# Side-chain swaps in a minibinder against a phenylacetic acid degradation protein

The target was a bacterial phenylacetic acid degradation protein.

Target sequence: MKTLTKKLAQHELWEIAASINDPEIPVLSIAELGILRAVETTEHGVKVTITPTYSGCPAMDAIRADLITEFGREGLEASVESVLAPAWTTDWMTESGKAKLTEYGIAPPSGTSQVGSQSGPVRLSLAVKCPLCNSLNTRELTRFSSTSCKALYKCQDCQEPFDYFKVH

Starting binder sequence: GLSEEEKEELREILEYELAQLKKEQREYEYYSRKNGIYSLSKKHPRYIKYMRKYRKYKRLKVEKIEQIDAL

Here is the predicted structure of the unmutated complex.
């Protein structure tokens, strides 16, 4: 006869969900990455809406489990819904998320997602700025670093390697 | 130098090692996050050690790529 609810403000509920990091991109929270779409109160707790960074992403089960655990520590039952539409895009990454990437030596996605979908015979390459020395004199070594979302680059000026978070 | 057959065998070994480095880095980042690495101060000794190893993975991958490209 008593619903299991905890009186937390909406921004507090959001911050609980935002404490979860993506297991494939662990430097960013799911909110900073743009995976976290909504957190809503329910009669029995909270409903959390998330979207994967790509179809079939195995990280979603881990994120769901972490959300359930974290809200459970607050006495709230979490219902987690994963949605596929609209598709995730790097345009949803927060400015604080991009700053955090740079801070950790990862070049943030540059430009908008539509730039990567050019149909012409020659695609203009956007320069990737070195997050360590700010040089634009950088070279892609491989399209895939530790995850499919990151490419490995080398700065030609400071000679340091860095990951680039690719535009999606 | 190496014969073309020896180069191809070495390429296969280096590609395998590169793939292993990518996998090891993913696992290291994942389990470090689960163990609270991002909850630590950036001055914390465990955080500094983590970032040092993270950067080492990047350097090792560059070395493998350069070895492959030199074949």
């Amino acid at each position: 006869m008593k619903t299991l609810t905890k009186k937390l403000a909406q921004h507090e509920l959001w911050e609980i969900a935002a404490s979860i990091n993506d297991p494939e991109i662990p430097v960013l929270s799911i909110a900073e990455l743009g995976i976290l779409r909504a957190v809503e109160t329910t009669e029995h707790g909270v409903k959390v809406t998330i979207t994967p960074t790509y179809s079939g992403c195995p990280a979603m089960d881990a994120i769901r489990a972490d959300l359930i655990t974290e809200f459970g520590r607050e006495g709230l039952e979490a219902s987690v819904e994963s949605v596929l539409a609209p598709a995730w895009t790097t345009d949803w990454m927060t400015e604080s998320g991009k700053a955090k990437l740079t801070e950790y030596g990862i070049a943030p996605p540059s430009g908008t997602s539509q730039v990567g979908s050019q149909s012409g015979p020659v695609r203009l390459s956007l320069a990737v700025k070195c997050p360590l020395c700010n040089s634009l004199n950088t070279r892609e070594l491989t399209r895939f670093s530790s995850t499919s979302c990151k490419a490995l680059y080398k700065c030609q000026d400071c000679q340091e390697p860095f990951d680039y978070f690719k535009v999606h | 130098g190496l014969s073309e057959e020896e180069k191809e065998e070495l390429r296969e070994i280096l590609e395998y090692e590169l793939a292993q480095l990518k996998k090891e880095q993913r696992e290291y980042e994942y389990y470090s996050r689960k163990n609270g690495i991002y909850s630590l101060s950036k001055k914390h000794p465990r955080y500094i050690k983590y970032m040092r190893k993270y950067r080492k993975y990047k350097r090792l991958k560059v070395e493998k790529i350069e070895q492959i490209d030199a074949l």

All structures and outcomes below were predicted computationally, and none was checked by experiment.

## Arg26 to Glu and Ser41 to Asn

Arg26 to Glu with Ser41 to Asn: no predicted change in binding, so the starting design remained the incumbent. In the binder's first helix, Arg26 had hydrogen-bonded to the backbone of target Ser146 and rested against Ser146 and Thr147. Glu26 made no lasting contact, nor did either residue at loop position 41. The arginine's contacts therefore appeared dispensable.

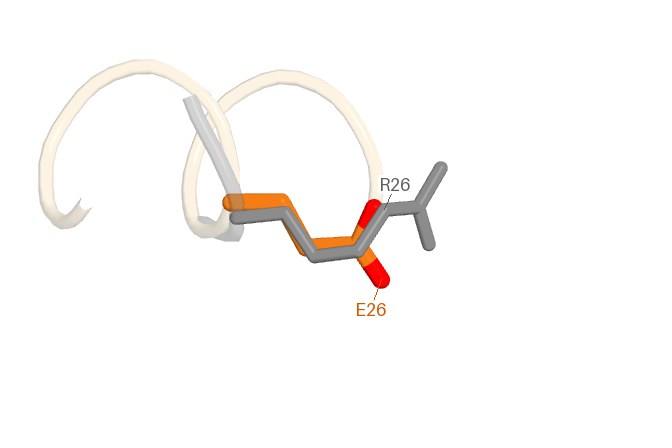
Arg26 to Glu, with the old binder overlaid on the new pose, the old side chain gray and the new one orange; target residues, blue in close-ups, were too distant to draw. Only one of the repeated predictions is pictured each time, with dashes for its possible hydrogen bonds; the text goes by what most predictions agree on, which may be fewer bonds.

## Arg33 to Lys and Tyr54 to Ile

Our calculations indicated that these swaps together were neutral toward complex formation. Binder Arg33, in the first helix, had touched target Asn21 and Pro26, hydrogen-bonded to the Asn21 backbone and formed a salt bridge with Asp66. Tyr54, in the second helix, had only grazed the target. The variant could not be placed reliably, leaving its contacts unknown.

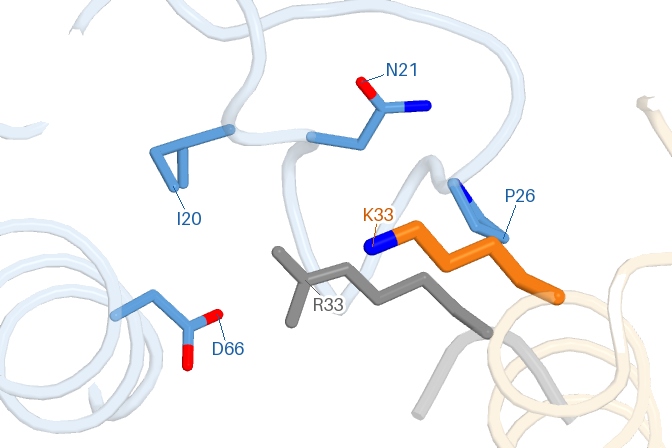
Arg33 to Lys, with target Ile20, Asn21, Pro26 and Asp66.

## Met51 to Lys

The Met51 to Lys swap seemed to hurt predicted binding. The methionine, in the second helix, had lain against target Tyr104. No dependable pose emerged for the variant, but a charged amine may be a poorer neighbour for that ring than a nonpolar side chain.

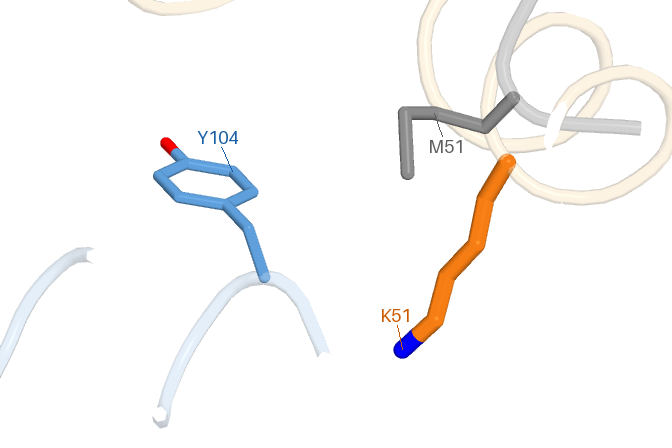
Met51 to Lys, with target Tyr104.

## Lys58 to Ile

Lys58 to Ile gave a worse predicted binder. This second-helix lysine had leaned on target Pro161 and Phe162. Losing its reach or charge may have mattered in this design, although the variant's placement was too uncertain to establish a cause.

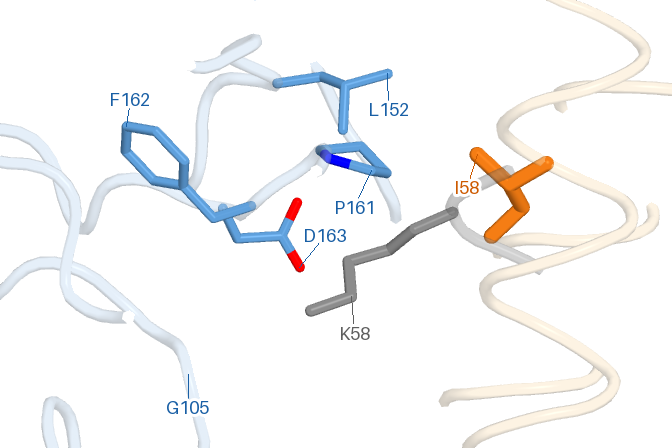
Lys58 to Ile, overlaid on the earlier pose, with target Leu152, Pro161, Phe162 and Asp163.

## Glu29 to Gln and Tyr47 to Met

The calculations indicated that this pair neither favored nor disfavored the complex. Binder Glu29, in the first helix, had touched target Pro26 and formed a salt bridge with Lys150, while binder Tyr47, in the second, had met target Tyr104. The new contacts were unresolved, but neither original side chain appeared essential.

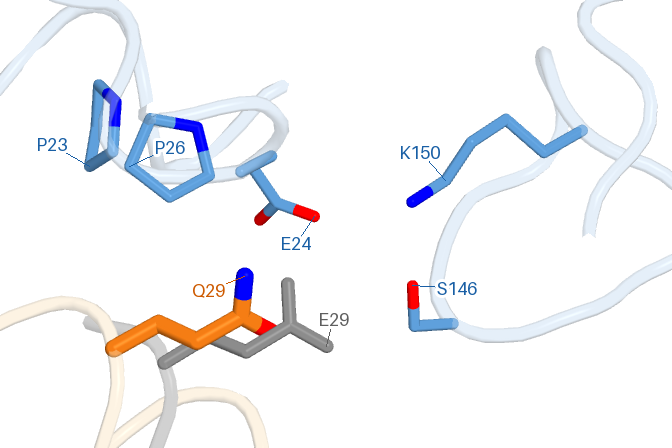
Glu29 to Gln, with target Pro26, Ser146 and Lys150.

## Glu66 to Lys

This charge reversal appeared to weaken modelled binding. Glu66, late in the second helix, had formed a salt bridge with target Lys154. The variant had no trustworthy pose, but replacing an attractive pair with two positive charges was a plausible cause.

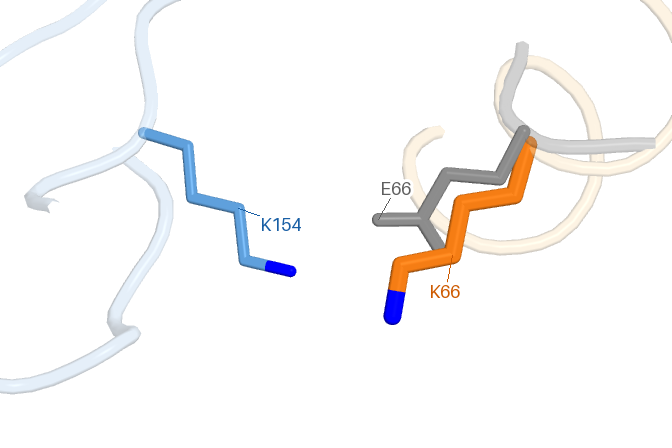
Glu66 to Lys, overlaid on the earlier pose, with target Lys154.

## Arg26 to Tyr

Arg26 to Tyr: essentially no change in expected binding. Whether the ring replaced the arginine's contacts with target Ser146 and Thr147 could not be determined. Together with the earlier glutamate variant, this suggested that binder position 26 tolerated very different side chains.

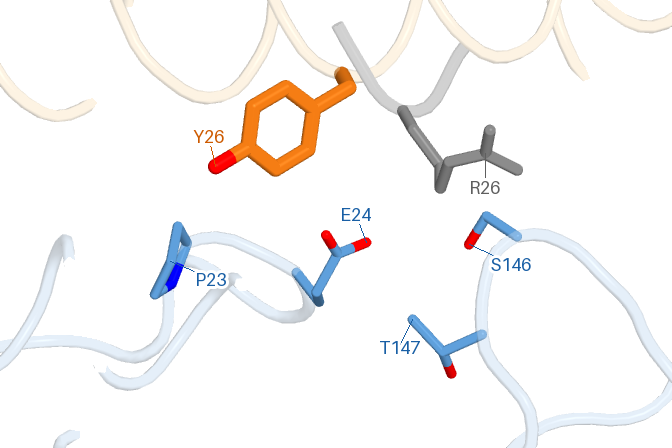
Arg26 to Tyr, with target Pro23, Glu24, Ser146 and Thr147.

## Tyr30 to Phe and Ile65 to Val

Our calculations rated these swaps jointly neutral, and the starting design was still the incumbent. Binder Tyr30, in the first helix, had contacted target Pro23, and binder Ile65, in the second, had covered target Leu141 and Thr142. Both replacements kept nonpolar surfaces that might serve similarly, though the variant's geometry was uncertain.

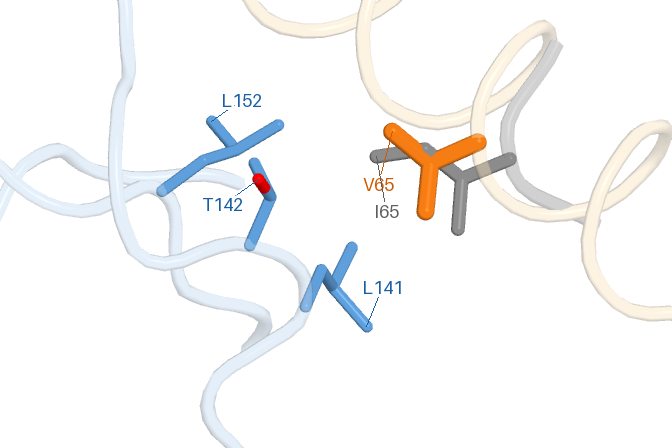
Ile65 to Val, with target Leu141, Thr142 and Leu152.

## Lys22 to Ser

The Lys22 to Ser swap seemed to help predicted binding, and this variant became the incumbent. The first-helix lysine had hydrogen-bonded to the backbone of target Phe144 and pressed against Ser145 and Ser146, which the new serine only brushed. Elsewhere, binder Lys58 gained contact with target Leu152, and binder Glu29 came near the like-charged target Asp163. These mixed changes did not clearly explain the gain, although a smaller residue may have let the helices settle differently.

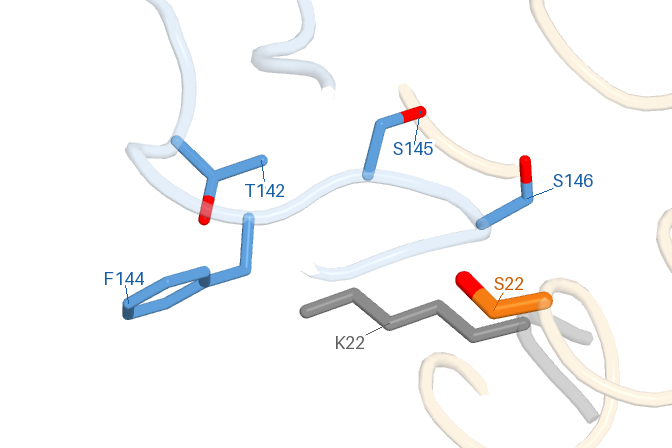
Lys22 to Ser, with target Thr142, Phe144, Ser145 and Ser146.

## Tyr38 to Phe

Tyr38 to Phe: a better predicted binder, carried forward with Ser22. Either ring at this loop position lay against target Pro26, Val27 and Tyr104. After the swap, however, binder Tyr50 and Tyr54 also closed on target Tyr104, with Tyr50 forming a hydrogen bond to it. Binder Glu29 lost both its salt bridge to target Lys150 and its proximity to Asp163, and binder Arg33 no longer rested on target Asn21. Removing the hydroxyl may have suited this largely nonpolar patch and let neighbouring rings gather.

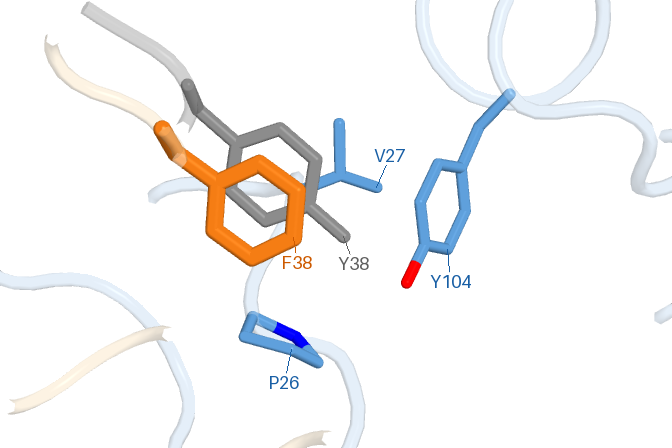
Tyr38 to Phe, with target Pro26, Val27 and Tyr104.

## Phe38 to Val

Our calculations indicated that Phe38 to Val disfavored complex formation, so the phenylalanine stayed. Valine still touched target Pro26 but no longer reached Val27 or Tyr104. The loop position apparently needed the size of a ring as well as nonpolar character.

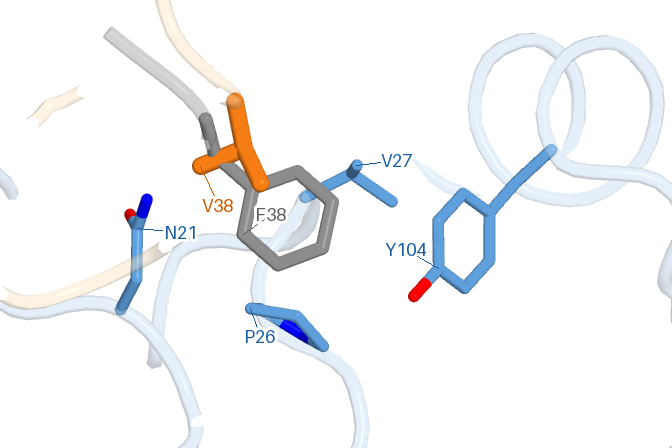
Phe38 to Val, with target Asn21, Pro26, Val27 and Tyr104.

## Tyr50 to Phe

The Tyr50 to Phe swap seemed to harm computed binding. This second-helix residue lost both its hydrogen bond and its packing with target Tyr104. Contacts gained along the first helix, including binder Ser22 with target Ser146, did not compensate. Unlike the hydroxyl at position 38, this one probably helped hold its ring against the target.

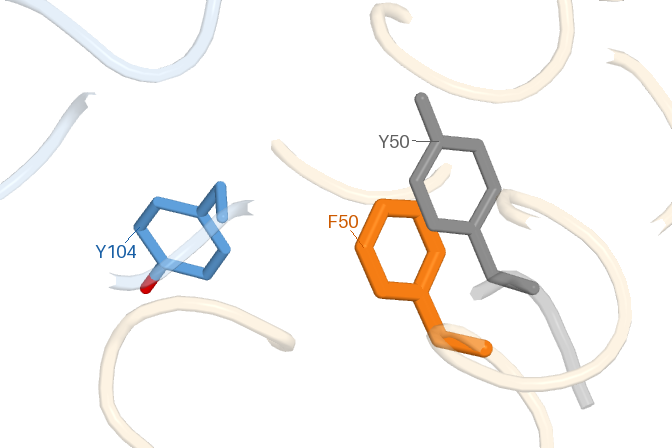
Tyr50 to Phe, with target Tyr104.

## Val62 to Trp

Val62 to Trp produced a far worse predicted binder. Tryptophan kept the second-helix valine's contacts with target Leu141 and Pro161 and added Lys154. However, binder Arg26 lost its hold on target Ser146, and binder Lys58 left target Pro161. The bulky indole may have wedged the surfaces apart.

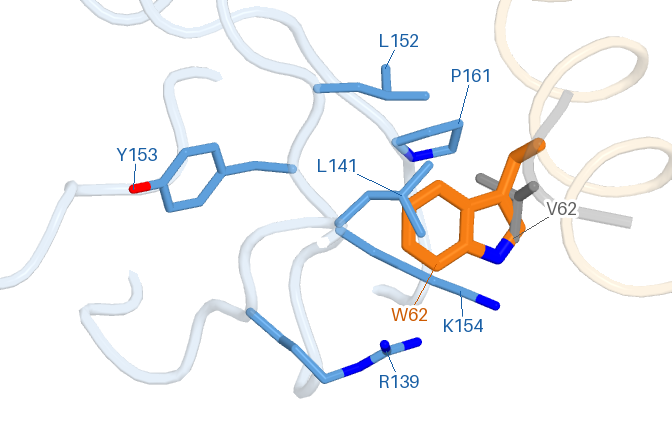
Val62 to Trp, with target Leu141, Leu152, Lys154 and Pro161.

## Glu29 to Val

The calculations indicated that Glu29 to Val favored complex formation, making it the new incumbent. By this stage the glutamate only skimmed the target, near Glu24, Pro26 and Lys150 among others, whereas valine sat against Pro26. Binder Arg33 regained its bonds to the target's Asn21 backbone and Asp66, although binder Phe38 lost contact with target Tyr104. Exchanging a poorly paired charge for a nonpolar group beside proline plausibly explained the gain.

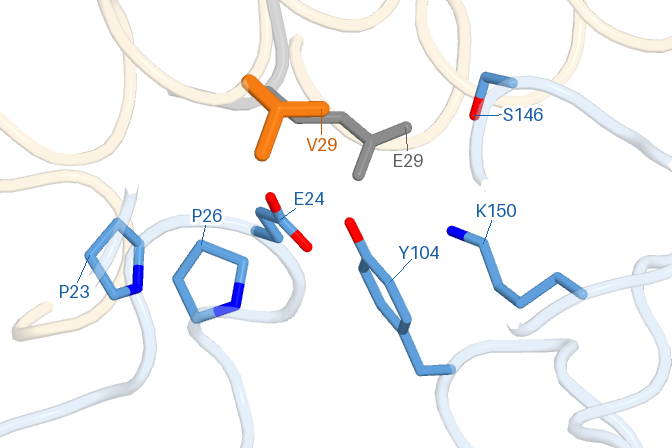
Glu29 to Val, with target Glu24, Pro26, Tyr104 and Lys150.

## Lys58 to Gln and Val62 to Ala

Together, these swaps seemed to help modelled binding, and both were kept. In the incumbent, Lys58 had touched target Pro161 and formed a salt bridge with Asp163; glutamine instead hydrogen-bonded to Asp163. Binder Ala62 retained contact with target Pro161 but not Leu141, and binder Lys61 parted from target Leu152. A benefit from less bulk at position 62 would fit the tryptophan result, but neither swap was tested alone.

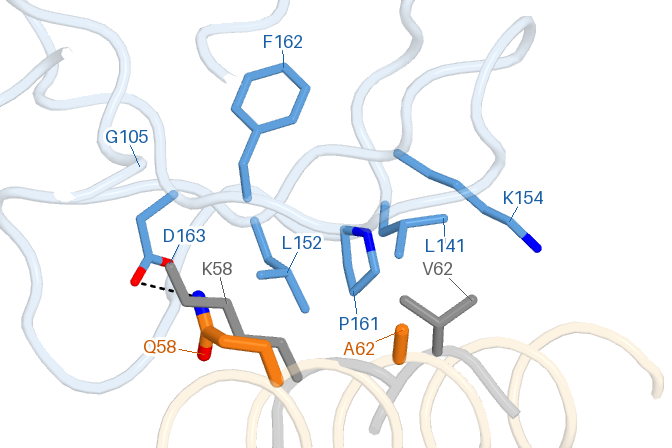
Lys58 to Gln and Val62 to Ala, with target Leu141, Leu152, Pro161 and Asp163.

## Gln58 to Ile

Gln58 to Ile: no appreciable change in predicted binding, so glutamine stayed. Isoleucine traded the hydrogen bond to target Asp163 for nonpolar contact with Pro161, perhaps an even exchange. Because it had fared worse than lysine in the starting design, its effect appeared to depend on the residue replaced or on the surrounding sequence.

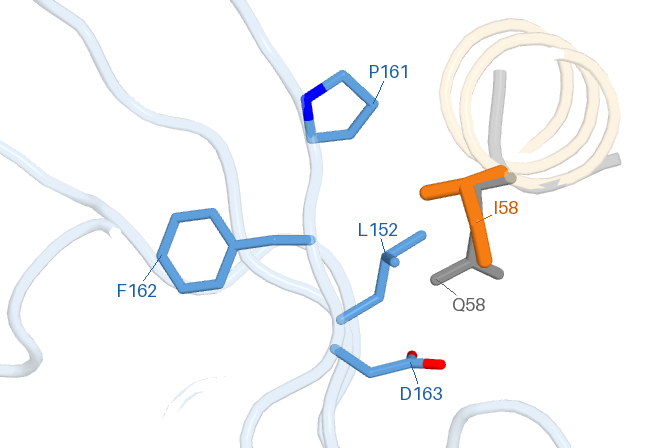
Gln58 to Ile, with target Leu152, Pro161, Phe162 and Asp163.

## The final design and the target's preferences

The best design overall combined Lys22 to Ser, Glu29 to Val, Tyr38 to Phe, Lys58 to Gln and Val62 to Ala. It was predicted to bind far better than the start, with a confidently modelled interface.

Final binder sequence: GLSEEEKEELREILEYELAQLSKEQREYVYYSRKNGIFSLSKKHPRYIKYMRKYRKYQRLKAEKIEQIDAL

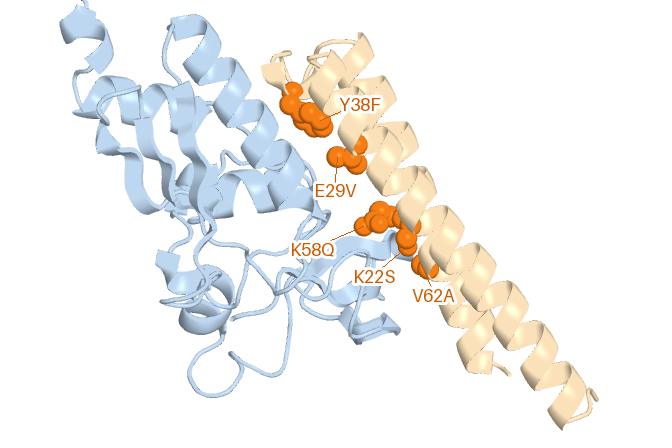
The final complex, with the target pale blue, the binder pale orange and side chains differing from the start as orange spheres.

The predictions favored nonpolar cover for target Pro23, Pro26 and Val27, supplied by binder Val29, Tyr30 and Phe38. Target Tyr104 was met by binder Met51, Tyr54 and the hydrogen-bonding Tyr50. Farther along the second helix, a small Ala62 and an aliphatic Ile65 faced target Pro161 and Leu141, respectively.

Complementary charges accompanied these patches: binder Arg33 paired with target Asp66, binder Lys42 with target Glu103, binder Arg55 and Arg59 with target Glu160, and binder Glu66 with target Arg139 and Lys154. Of these binder residues, only Glu66 was tested alone. Position 26 was permissive, and position 58 accepted glutamine or isoleucine in the final background.

Overall, the predictions favored serine over lysine at binder position 22, valine over glutamate at 29 and phenylalanine over tyrosine or valine at 38. They argued against lysine at 51 or 66, loss of the Tyr50 hydroxyl and, most strongly, a residue as bulky as tryptophan at 62.